# Mutating an antibody Fv against the growth inhibitor PemK

The target, PemK from an Actinomycetes bacterium: MIPRTGEIWWVEYGQPHPQQPALQRPALVISPAEPETWSYENLVTIPFTKRNRNKFSEVQIDPSSDTGLSMTSWAQCELVRSMPSNSFLHRMGYIDSESWHRIRWTVQSFLDFD

The starting Fv: VH: QVQLQESGPGLVAPSQSLSITCTVSGFSLTQYDVNWVRQPPGKGLEWLGMILPNGRAKYNSALKSRLSISKDNSKSQVFLKMNSLHTDDTARYYCARNDYPPLLYWGQGTTLTVSS VL: DIVLTQSPASLSASVGETVTITCRASGNINDELAWYQQKQGKSPQLLVYYASKLADGVPSRFSGSGSGTQYSLKINSLQPEDFGSYYCQHFLNLRLTFGGGTKLEIK

Computed backbone of the complex, before any changes:
Amino acid sequence: MIPRTGEIWWVEYGQPHPQQPALQRPALVISPAEPETWSYENLVTIPFTKRNRNKFSEVQIDPSSDTGLSMTSWAQCELVRSMPSNSFLHRMGYIDSESWHRIRWTVQSFLDFD
Amino acid sequence: QVQLQESGPGLVAPSQSLSITCTVSGFSLTQYDVNWVRQPPGKGLEWLGMILPNGRAKYNSALKSRLSISKDNSKSQVFLKMNSLHTDDTARYYCARNDYPPLLYWGQGTTLTVSS
Amino acid sequence: DIVLTQSPASLSASVGETVTITCRASGNINDELAWYQQKQGKSPQLLVYYASKLADGVPSRFSGSGSGTQYSLKINSLQPEDFGSYYCQHFLNLRLTFGGGTKLEIK
């Protein structure tokens, strides 16, 4: 199953140091929804954190059955990164439309594309 | 309590430049967008541009060559500058905060008259 | 560059009537649309955002609807305080554009 735009997946982010445990986090897939035009070896993600750091770059997402999030989480828009498709462990759910638009606005504001 | 207040020159001659200041309180300019909107007498609202928390500005494309938006985070001030004024630039100028929902908090606006 | 076309430009209605104001976008704006009320001499006030979500404190007689390129604001059972101008506005792709406005006059 190929992760699609707007899906929330449990993702393996790997070990930051050999003696530290691997980081697994919920993440939002923001890669385009047109699969026939790309290789799906790598997908672009925004990870979630449970820590409220009060940053404009981190968007609050409340728990719901639609998202599969069990507690209030923050989408870390500064940590946009590509992840190999084999890092995607299982689908948790879908982002709601309002949260998607807030994340989109935030990512666009952080990336300098004019 | 969130407040925005505009201050400007009131009357400016054609071909001169406009400088309007939006002074904010109750929030940090490092966390919220501030937008500029104008309204000519008896006419509709026109978005001029905004400044993002990171200092990046976005502009109405029709006016971009004449506009500059900047801010001073430590003074809680946002600045609108517009060059080469015409009589058509006569309007009430508002600043407003966007934090989703979009423009929820507005200033009272300040009137600019462009006349010789 | 998305253009919002708002109609009608003006509208007269009696207290108790139901009115609908429309906003058409020149391209898909993915529900990133807000509605504002402006009373004469006052700053605009947010009514609806994300096409259909009522802002806090807005009476339930106001409702927004639509998707894609076509959106509407409906006011049920008009009250005397609903007199004024109404604007739609998109906030897609770090741009904000207003419709031309609708002036609502109550007889």

Binder residues are marked HC (heavy chain) or LC (light chain) and numbered sequentially along each chain; unmarked residues belong to the target. All structures and effects here came from computational prediction and may not reflect real binding.

The site spanned a helical stretch from E98 to L111, the acidic tail D112 to D114, and a loop carrying N54 and F56. HC M50, LC F91 and LC L94 packed against W105, which also hydrogen-bonded to HC D33. Salt bridges joined LC K53 to E98, LC E32 to R104, HC R56 to D112 and HC K58 to D114.

Each design was compared with the parent sequence, the best one so far.

## HC L to E at position 52 and D to P at position 99

For this variant, the interface was predicted to bind about as well as before. HC L52 had packed against S109, which the glutamate only grazed. HC P99 reached W105, but HC R56 lost its hydrogen bond to the L111 backbone, so gains and losses may have cancelled.

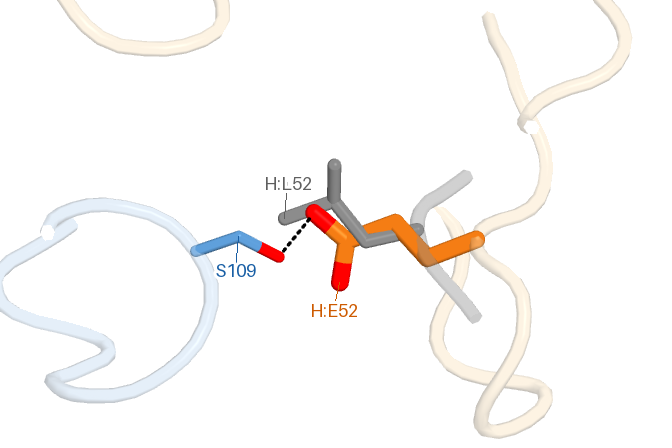
HC L to E at position 52 beside S109, with the old side chain gray, the new one orange and target residues blue. Only one of the repeated predictions is pictured each time, with dashes for its possible hydrogen bonds; the discussion ignores those that don't recur across predictions.

## LC N to L at position 30 and Y to M at position 50

With these mutations, the modelled complex formed about as readily. LC position 30 stayed at the fringe of H101 and R104. LC M50 kept the tyrosine's contact with H101 but traded E98 for S97.

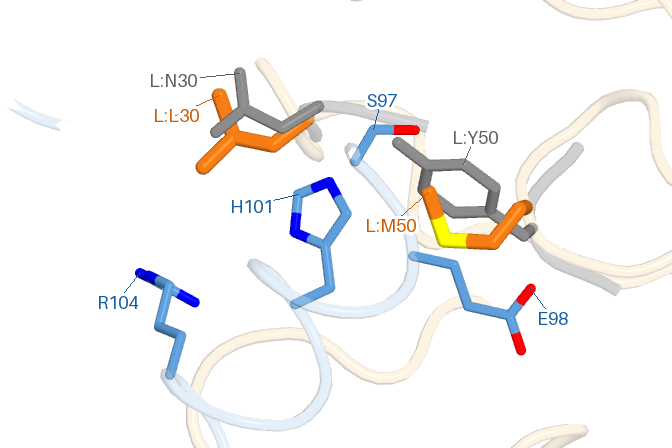
LC N to L at position 30 and Y to M at position 50, with S97, E98, H101 and R104.

## LC Y to L at position 50

Under this mutation, predicted affinity went up, and the design became the parent sequence. Leucine packed against E98 and H101 as tyrosine had, while neighboring LC Y49 now packed against E98 and hydrogen-bonded to it. Removing the bulky ring while keeping both contacts may have let that neighbor engage.

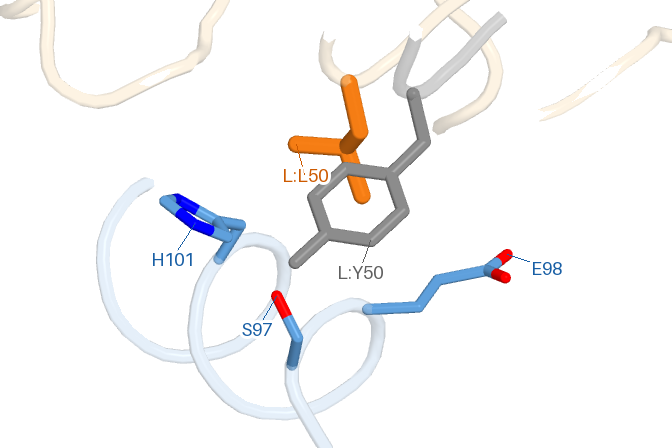
LC Y to L at position 50, with S97, E98 and H101.

## HC N to Q at position 98 and LC L to V at position 92

This variant was expected to bind much like its parent. Both mutations were conservative: either amide at HC position 98 lay against W105, and either branched side chain at LC position 92 just brushed R104.

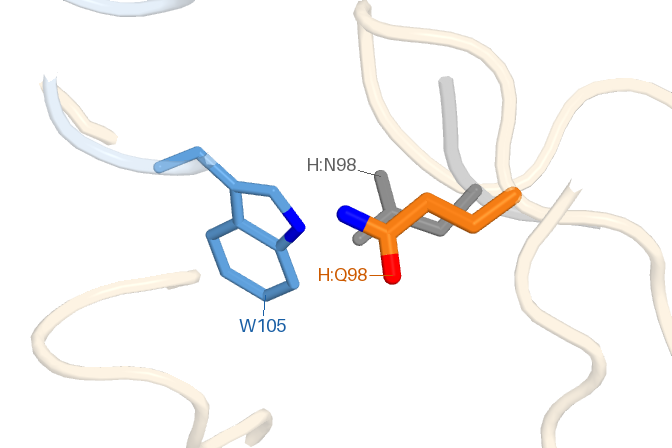
HC N to Q at position 98 beside W105.

## HC Q to Y at position 31 and LC L to Y at position 94

With both tyrosines, the complex was predicted to form far less readily, and no reliable pose emerged. HC Q31 had hydrogen-bonded to N54, and LC L94 had rested on W105 and Q108. Either ring might have been too large, but the uncertain structure could not show which.

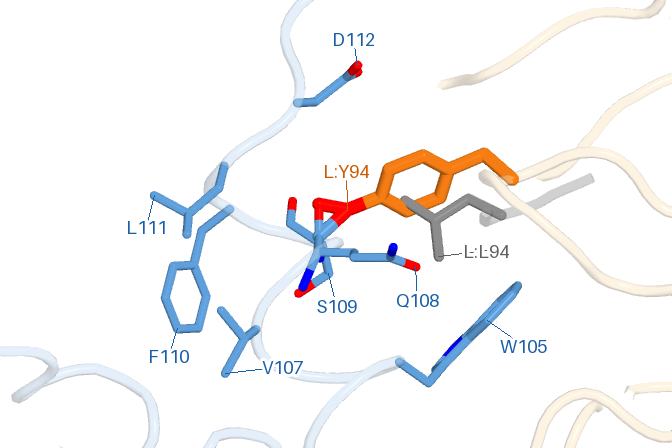
LC L to Y at position 94, with W105, Q108, S109 and nearby target residues.

## HC L to T at position 52 and LC F to Y at position 91

Computed affinity held roughly steady. The shorter HC T52 lost hold of S109, while LC Y91 packed against W105, which phenylalanine had only skimmed in this parent. One change may have offset the other.

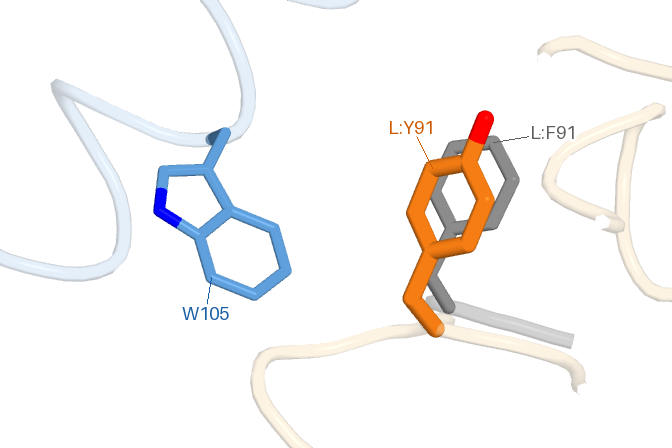
LC F to Y at position 91 beside W105.

## LC F to H at position 91 and L to G at position 92

This variant was predicted to bind better and became the parent sequence. Neither position made more than glancing contact with R104 or W105, before or after. However, LC L96 now packed against W105, and HC R56 hydrogen-bonded to the S109 backbone. A less bulky CDR-L3 may have settled better against the helix, though neither mutation could be credited alone.

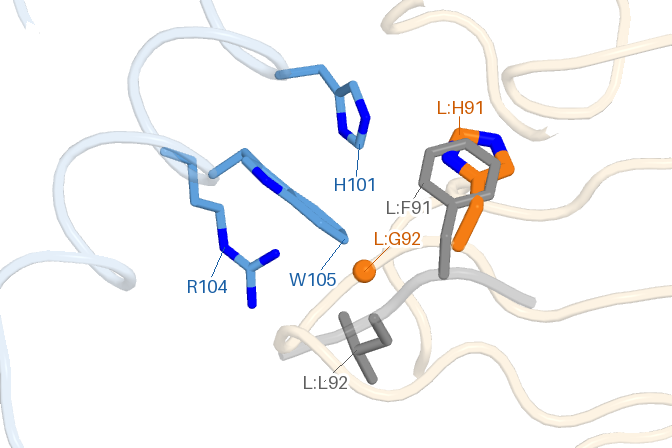
LC F to H at position 91 and L to G at position 92, with H101, R104 and W105.

## HC D to E at position 99 and LC E to Y at position 32

The modelled complex formed much less readily. HC position 99 made no lasting contact in either form. LC Y32 lay against H101 and R104 but gave up the glutamate's hydrogen bond to H101 and salt bridge to R104, and LC N93 also let go of R104. Losing the charge pair was a plausible cause.

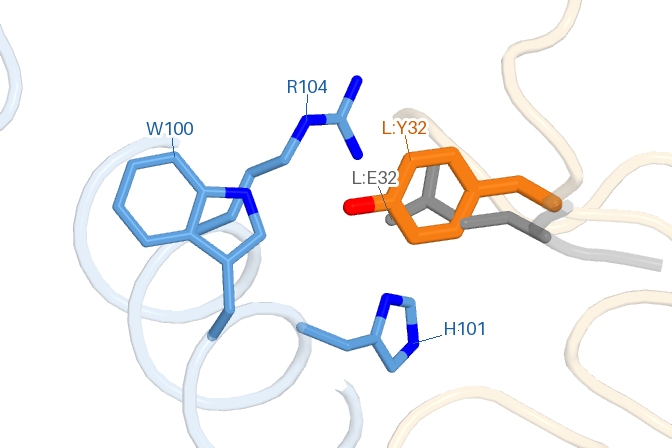
LC E to Y at position 32, with W100, H101 and R104.

## HC P to M at position 53 and LC L to V at position 50

Predicted affinity fell sharply. HC M53 packed against F56 as proline had, but HC Q31 lost its hydrogen bond to the N54 backbone. LC V50 kept H101 and lost E98. The methionine variant at LC position 50 had also lost E98 without clear harm, so that loss alone was an incomplete explanation.

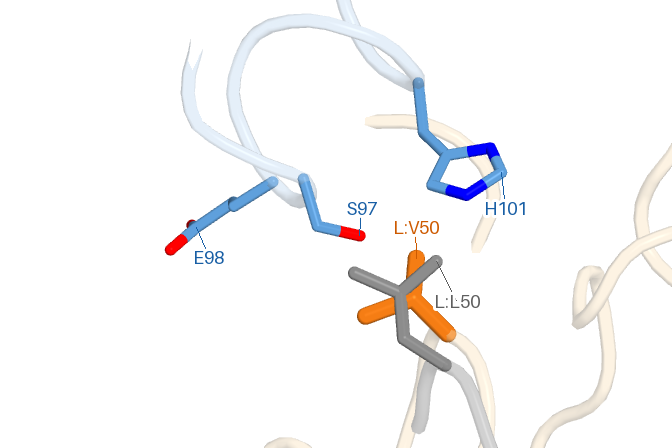
LC L to V at position 50, with S97, E98 and H101.

## HC L to E at position 52 and Y to R at position 100

This variant was expected to bind far worse, and its pose was too uncertain to interpret. HC L52 had packed against S109, and HC Y100 against R102. Since HC E52 had been tolerated in an earlier pairing, suspicion fell on HC R100, whose positive charge could repel R102.

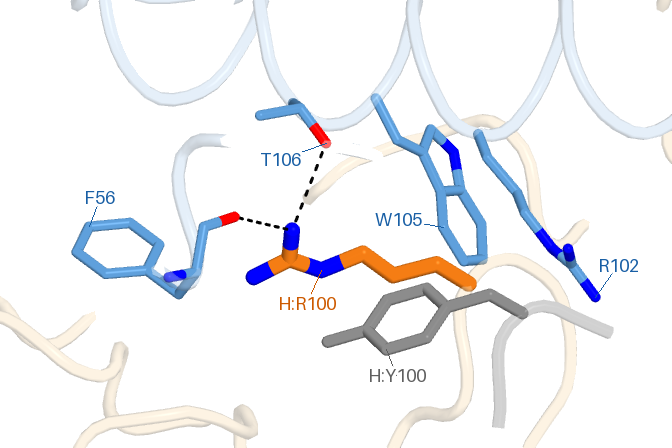
HC Y to R at position 100, with F56, R102, W105 and T106.

## LC E to Y at position 32 and H to Y at position 91

The complex was predicted to form less readily. LC Y32 kept a hydrogen bond to H101 this time, but the R104 salt bridge and the bond from LC N93 to R104 were again missing. LC Y91, like histidine, only grazed W105.

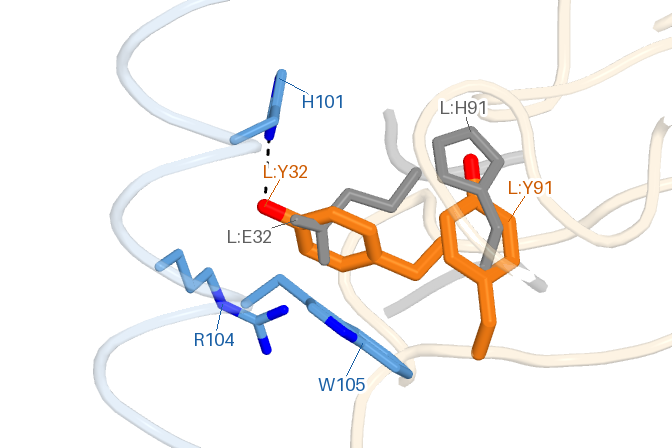
LC E to Y at position 32 and H to Y at position 91, with H101, R104 and W105.

## LC Y to S at position 49 and G to A at position 92

Modelled affinity went down. Serine, apparently too short, lost the tyrosine's packing and hydrogen bond with E98. LC A92 lost the glycine's light touch on R104 and W105, and LC L96 came off W105. Either mutation could have contributed.

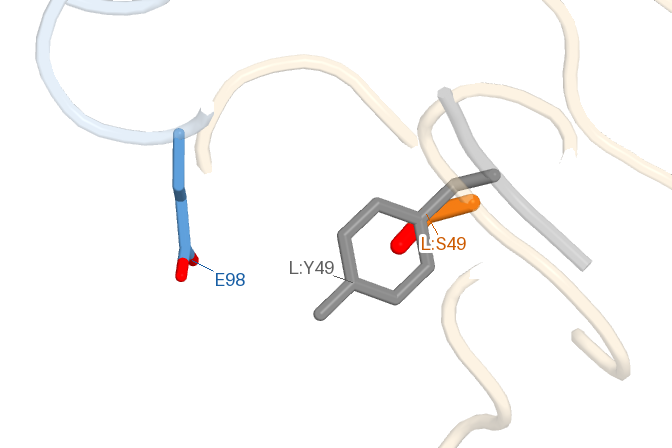
LC Y to S at position 49 beside E98.

## HC Q to L at position 31 and LC L to N at position 94

Predicted binding was little different. HC L31 exchanged a hydrogen bond to the N54 backbone for packing against N54 and K55. LC N94, close to leucine in size, stayed on W105 and Q108 and added hydrogen bonds to the W105 and S109 backbone, with no evident net benefit.

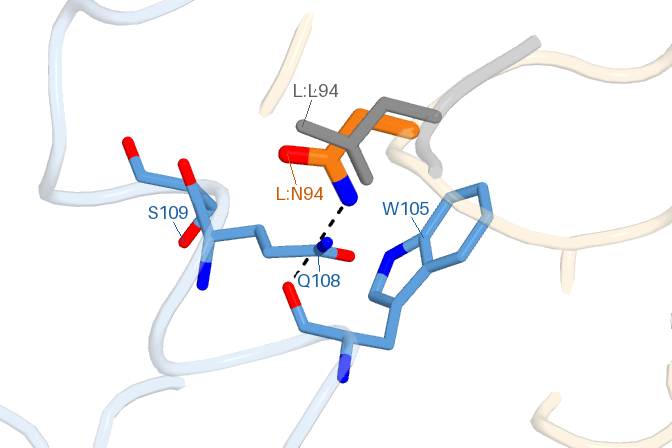
LC L to N at position 94, with W105, Q108 and S109.

## HC L to N at position 52 and N to L at position 54

With this swap, the complex was expected to form more readily, and the design became the parent sequence. HC N52 replaced simple packing with hydrogen bonds to the side chain and backbone of S109. HC L54 packed against F56 and F110, where asparagine had only brushed S109. HC R56 lost its D112 salt bridge but bonded to the F110 backbone. Matching an amide to serine and leucine to aromatic rings probably helped, though the two mutations were not separated.

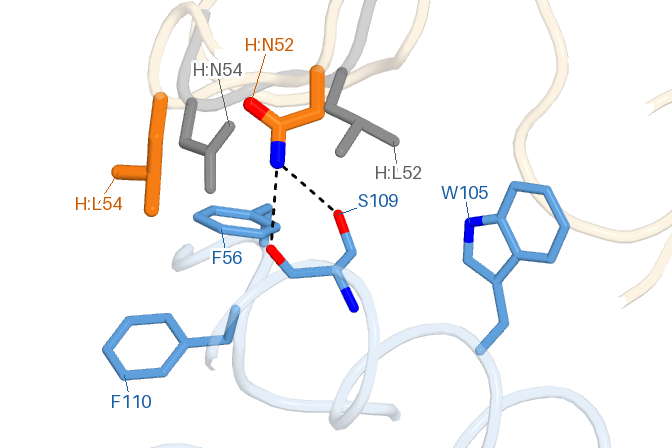
HC L to N at position 52 and N to L at position 54, with F56, W105, S109 and F110.

## HC P to F at position 101 and LC D to T at position 31

Computed affinity dropped. Neither original residue had made steady contact. HC F101 pressed against H101, R102 and W105, and LC T31 grazed H101, but HC Y100 lost H101 and LC N93 lost its bond to R104. The new ring seemed to disturb existing contacts.

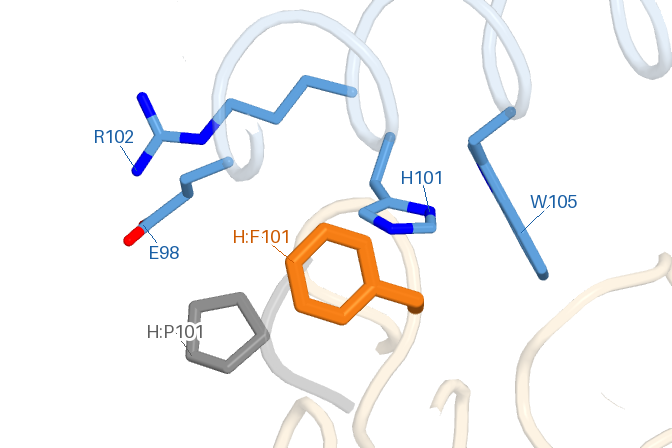
HC P to F at position 101, with E98, H101, R102 and W105, and the old binder laid onto the new pose.

## LC Y to I at position 49

This variant was predicted to bind worse. Isoleucine, with no hydroxyl, could not hydrogen-bond to E98 and scarcely reached it. LC K53 gained a salt bridge there, but HC M50, HC Y100 and LC N93 lost contacts along the helix. As with serine, the result suggested that this framework tyrosine helped anchor the Fv.

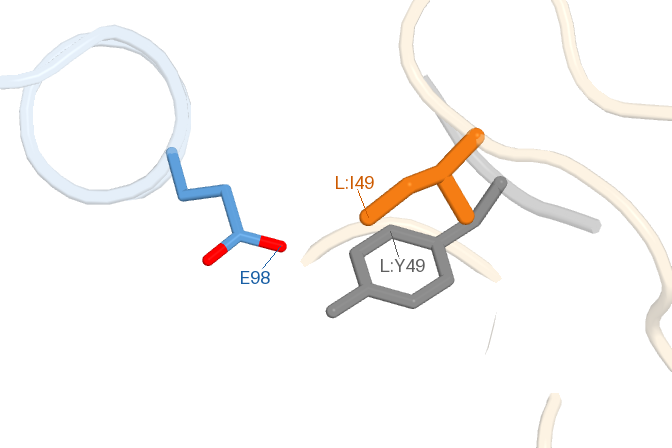
LC Y to I at position 49 beside E98.

## HC P to F at position 101

With this mutation alone, the modelled complex formed far less readily. The ring now lay against E98, LC Y49 lost its hold on that residue, and HC Y100 again left H101. Proline may have served by shaping CDR-H3 while taking little room. The earlier loss was milder with LC T31 present, for reasons the contacts did not settle.

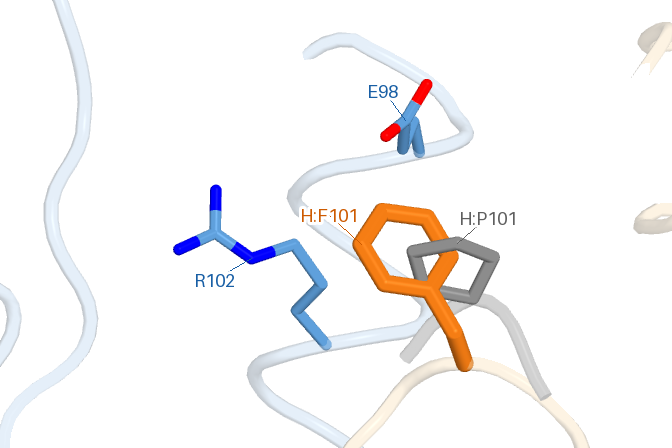
HC P to F at position 101, with E98 and R102.

## LC E to Y at position 32 and G to L at position 92

Predicted affinity went down steeply. LC Y32 hydrogen-bonded to H101 and R104, and the LC L92 backbone bonded to R104 and Q108, whereas glycine had only skimmed W105. Yet the salt bridge vanished, HC M50 left W105, and LC Y49 and LC L50 stopped packing against E98. Extra hydrogen bonds apparently could not repay those losses.

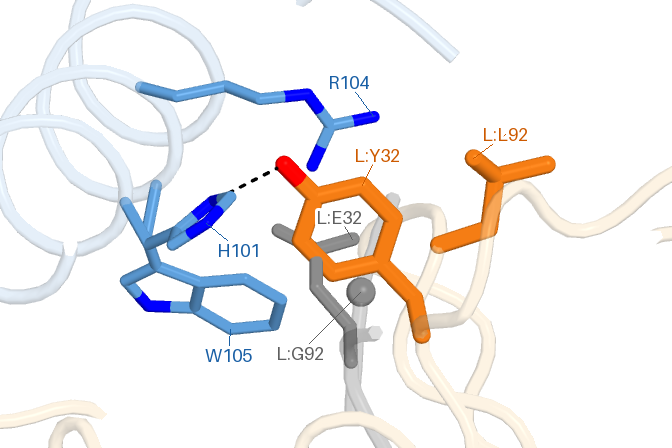
LC E to Y at position 32 and G to L at position 92, with H101, R104 and W105.

## The resulting Fv

The best design carried HC N52, HC L54, LC L50, LC H91 and LC G92. It had a confidently modelled interface and was predicted to bind far better than the starting Fv.

Its sequence: VH: QVQLQESGPGLVAPSQSLSITCTVSGFSLTQYDVNWVRQPPGKGLEWLGMINPLGRAKYNSALKSRLSISKDNSKSQVFLKMNSLHTDDTARYYCARNDYPPLLYWGQGTTLTVSS VL: DIVLTQSPASLSASVGETVTITCRASGNINDELAWYQQKQGKSPQLLVYLASKLADGVPSRFSGSGSGTQYSLKINSLQPEDFGSYYCQHHGNLRLTFGGGTKLEIK

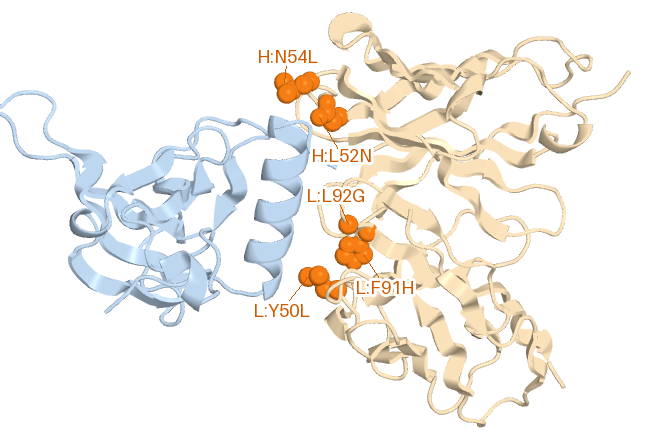
The whole final complex, with the target pale blue, the binder pale orange and side chains that differ from the start as orange spheres.

## What the predictions favor against PemK

Around E98 and H101, the predictions favored tyrosine at LC position 49 beside leucine at LC position 50. R104 was best met by LC E32, supported by the amide of LC N93. W105 sat among HC M50, LC L94 and LC L96 and hydrogen-bonded to HC D33, with histidine and glycine favored as a pair at LC positions 91 and 92. Asparagine also served at LC position 94, in a paired design.

The favored CDR-H2 offered an amide to S109 at HC position 52 and leucine to F56 and F110 at HC position 54. HC Y100 covered H101 and R102, while HC K58 and LC R95 supplied positive charge to the acidic tail.

The models argued against replacing LC Y49 or putting phenylalanine at HC position 101. Less directly, since these mutations came in pairs, they disfavored tyrosine at LC position 32, arginine at HC position 100, and tyrosines together at HC position 31 and LC position 94. Added bulk often made new contacts while predicted binding weakened, so preserving the existing anchors appeared to matter more.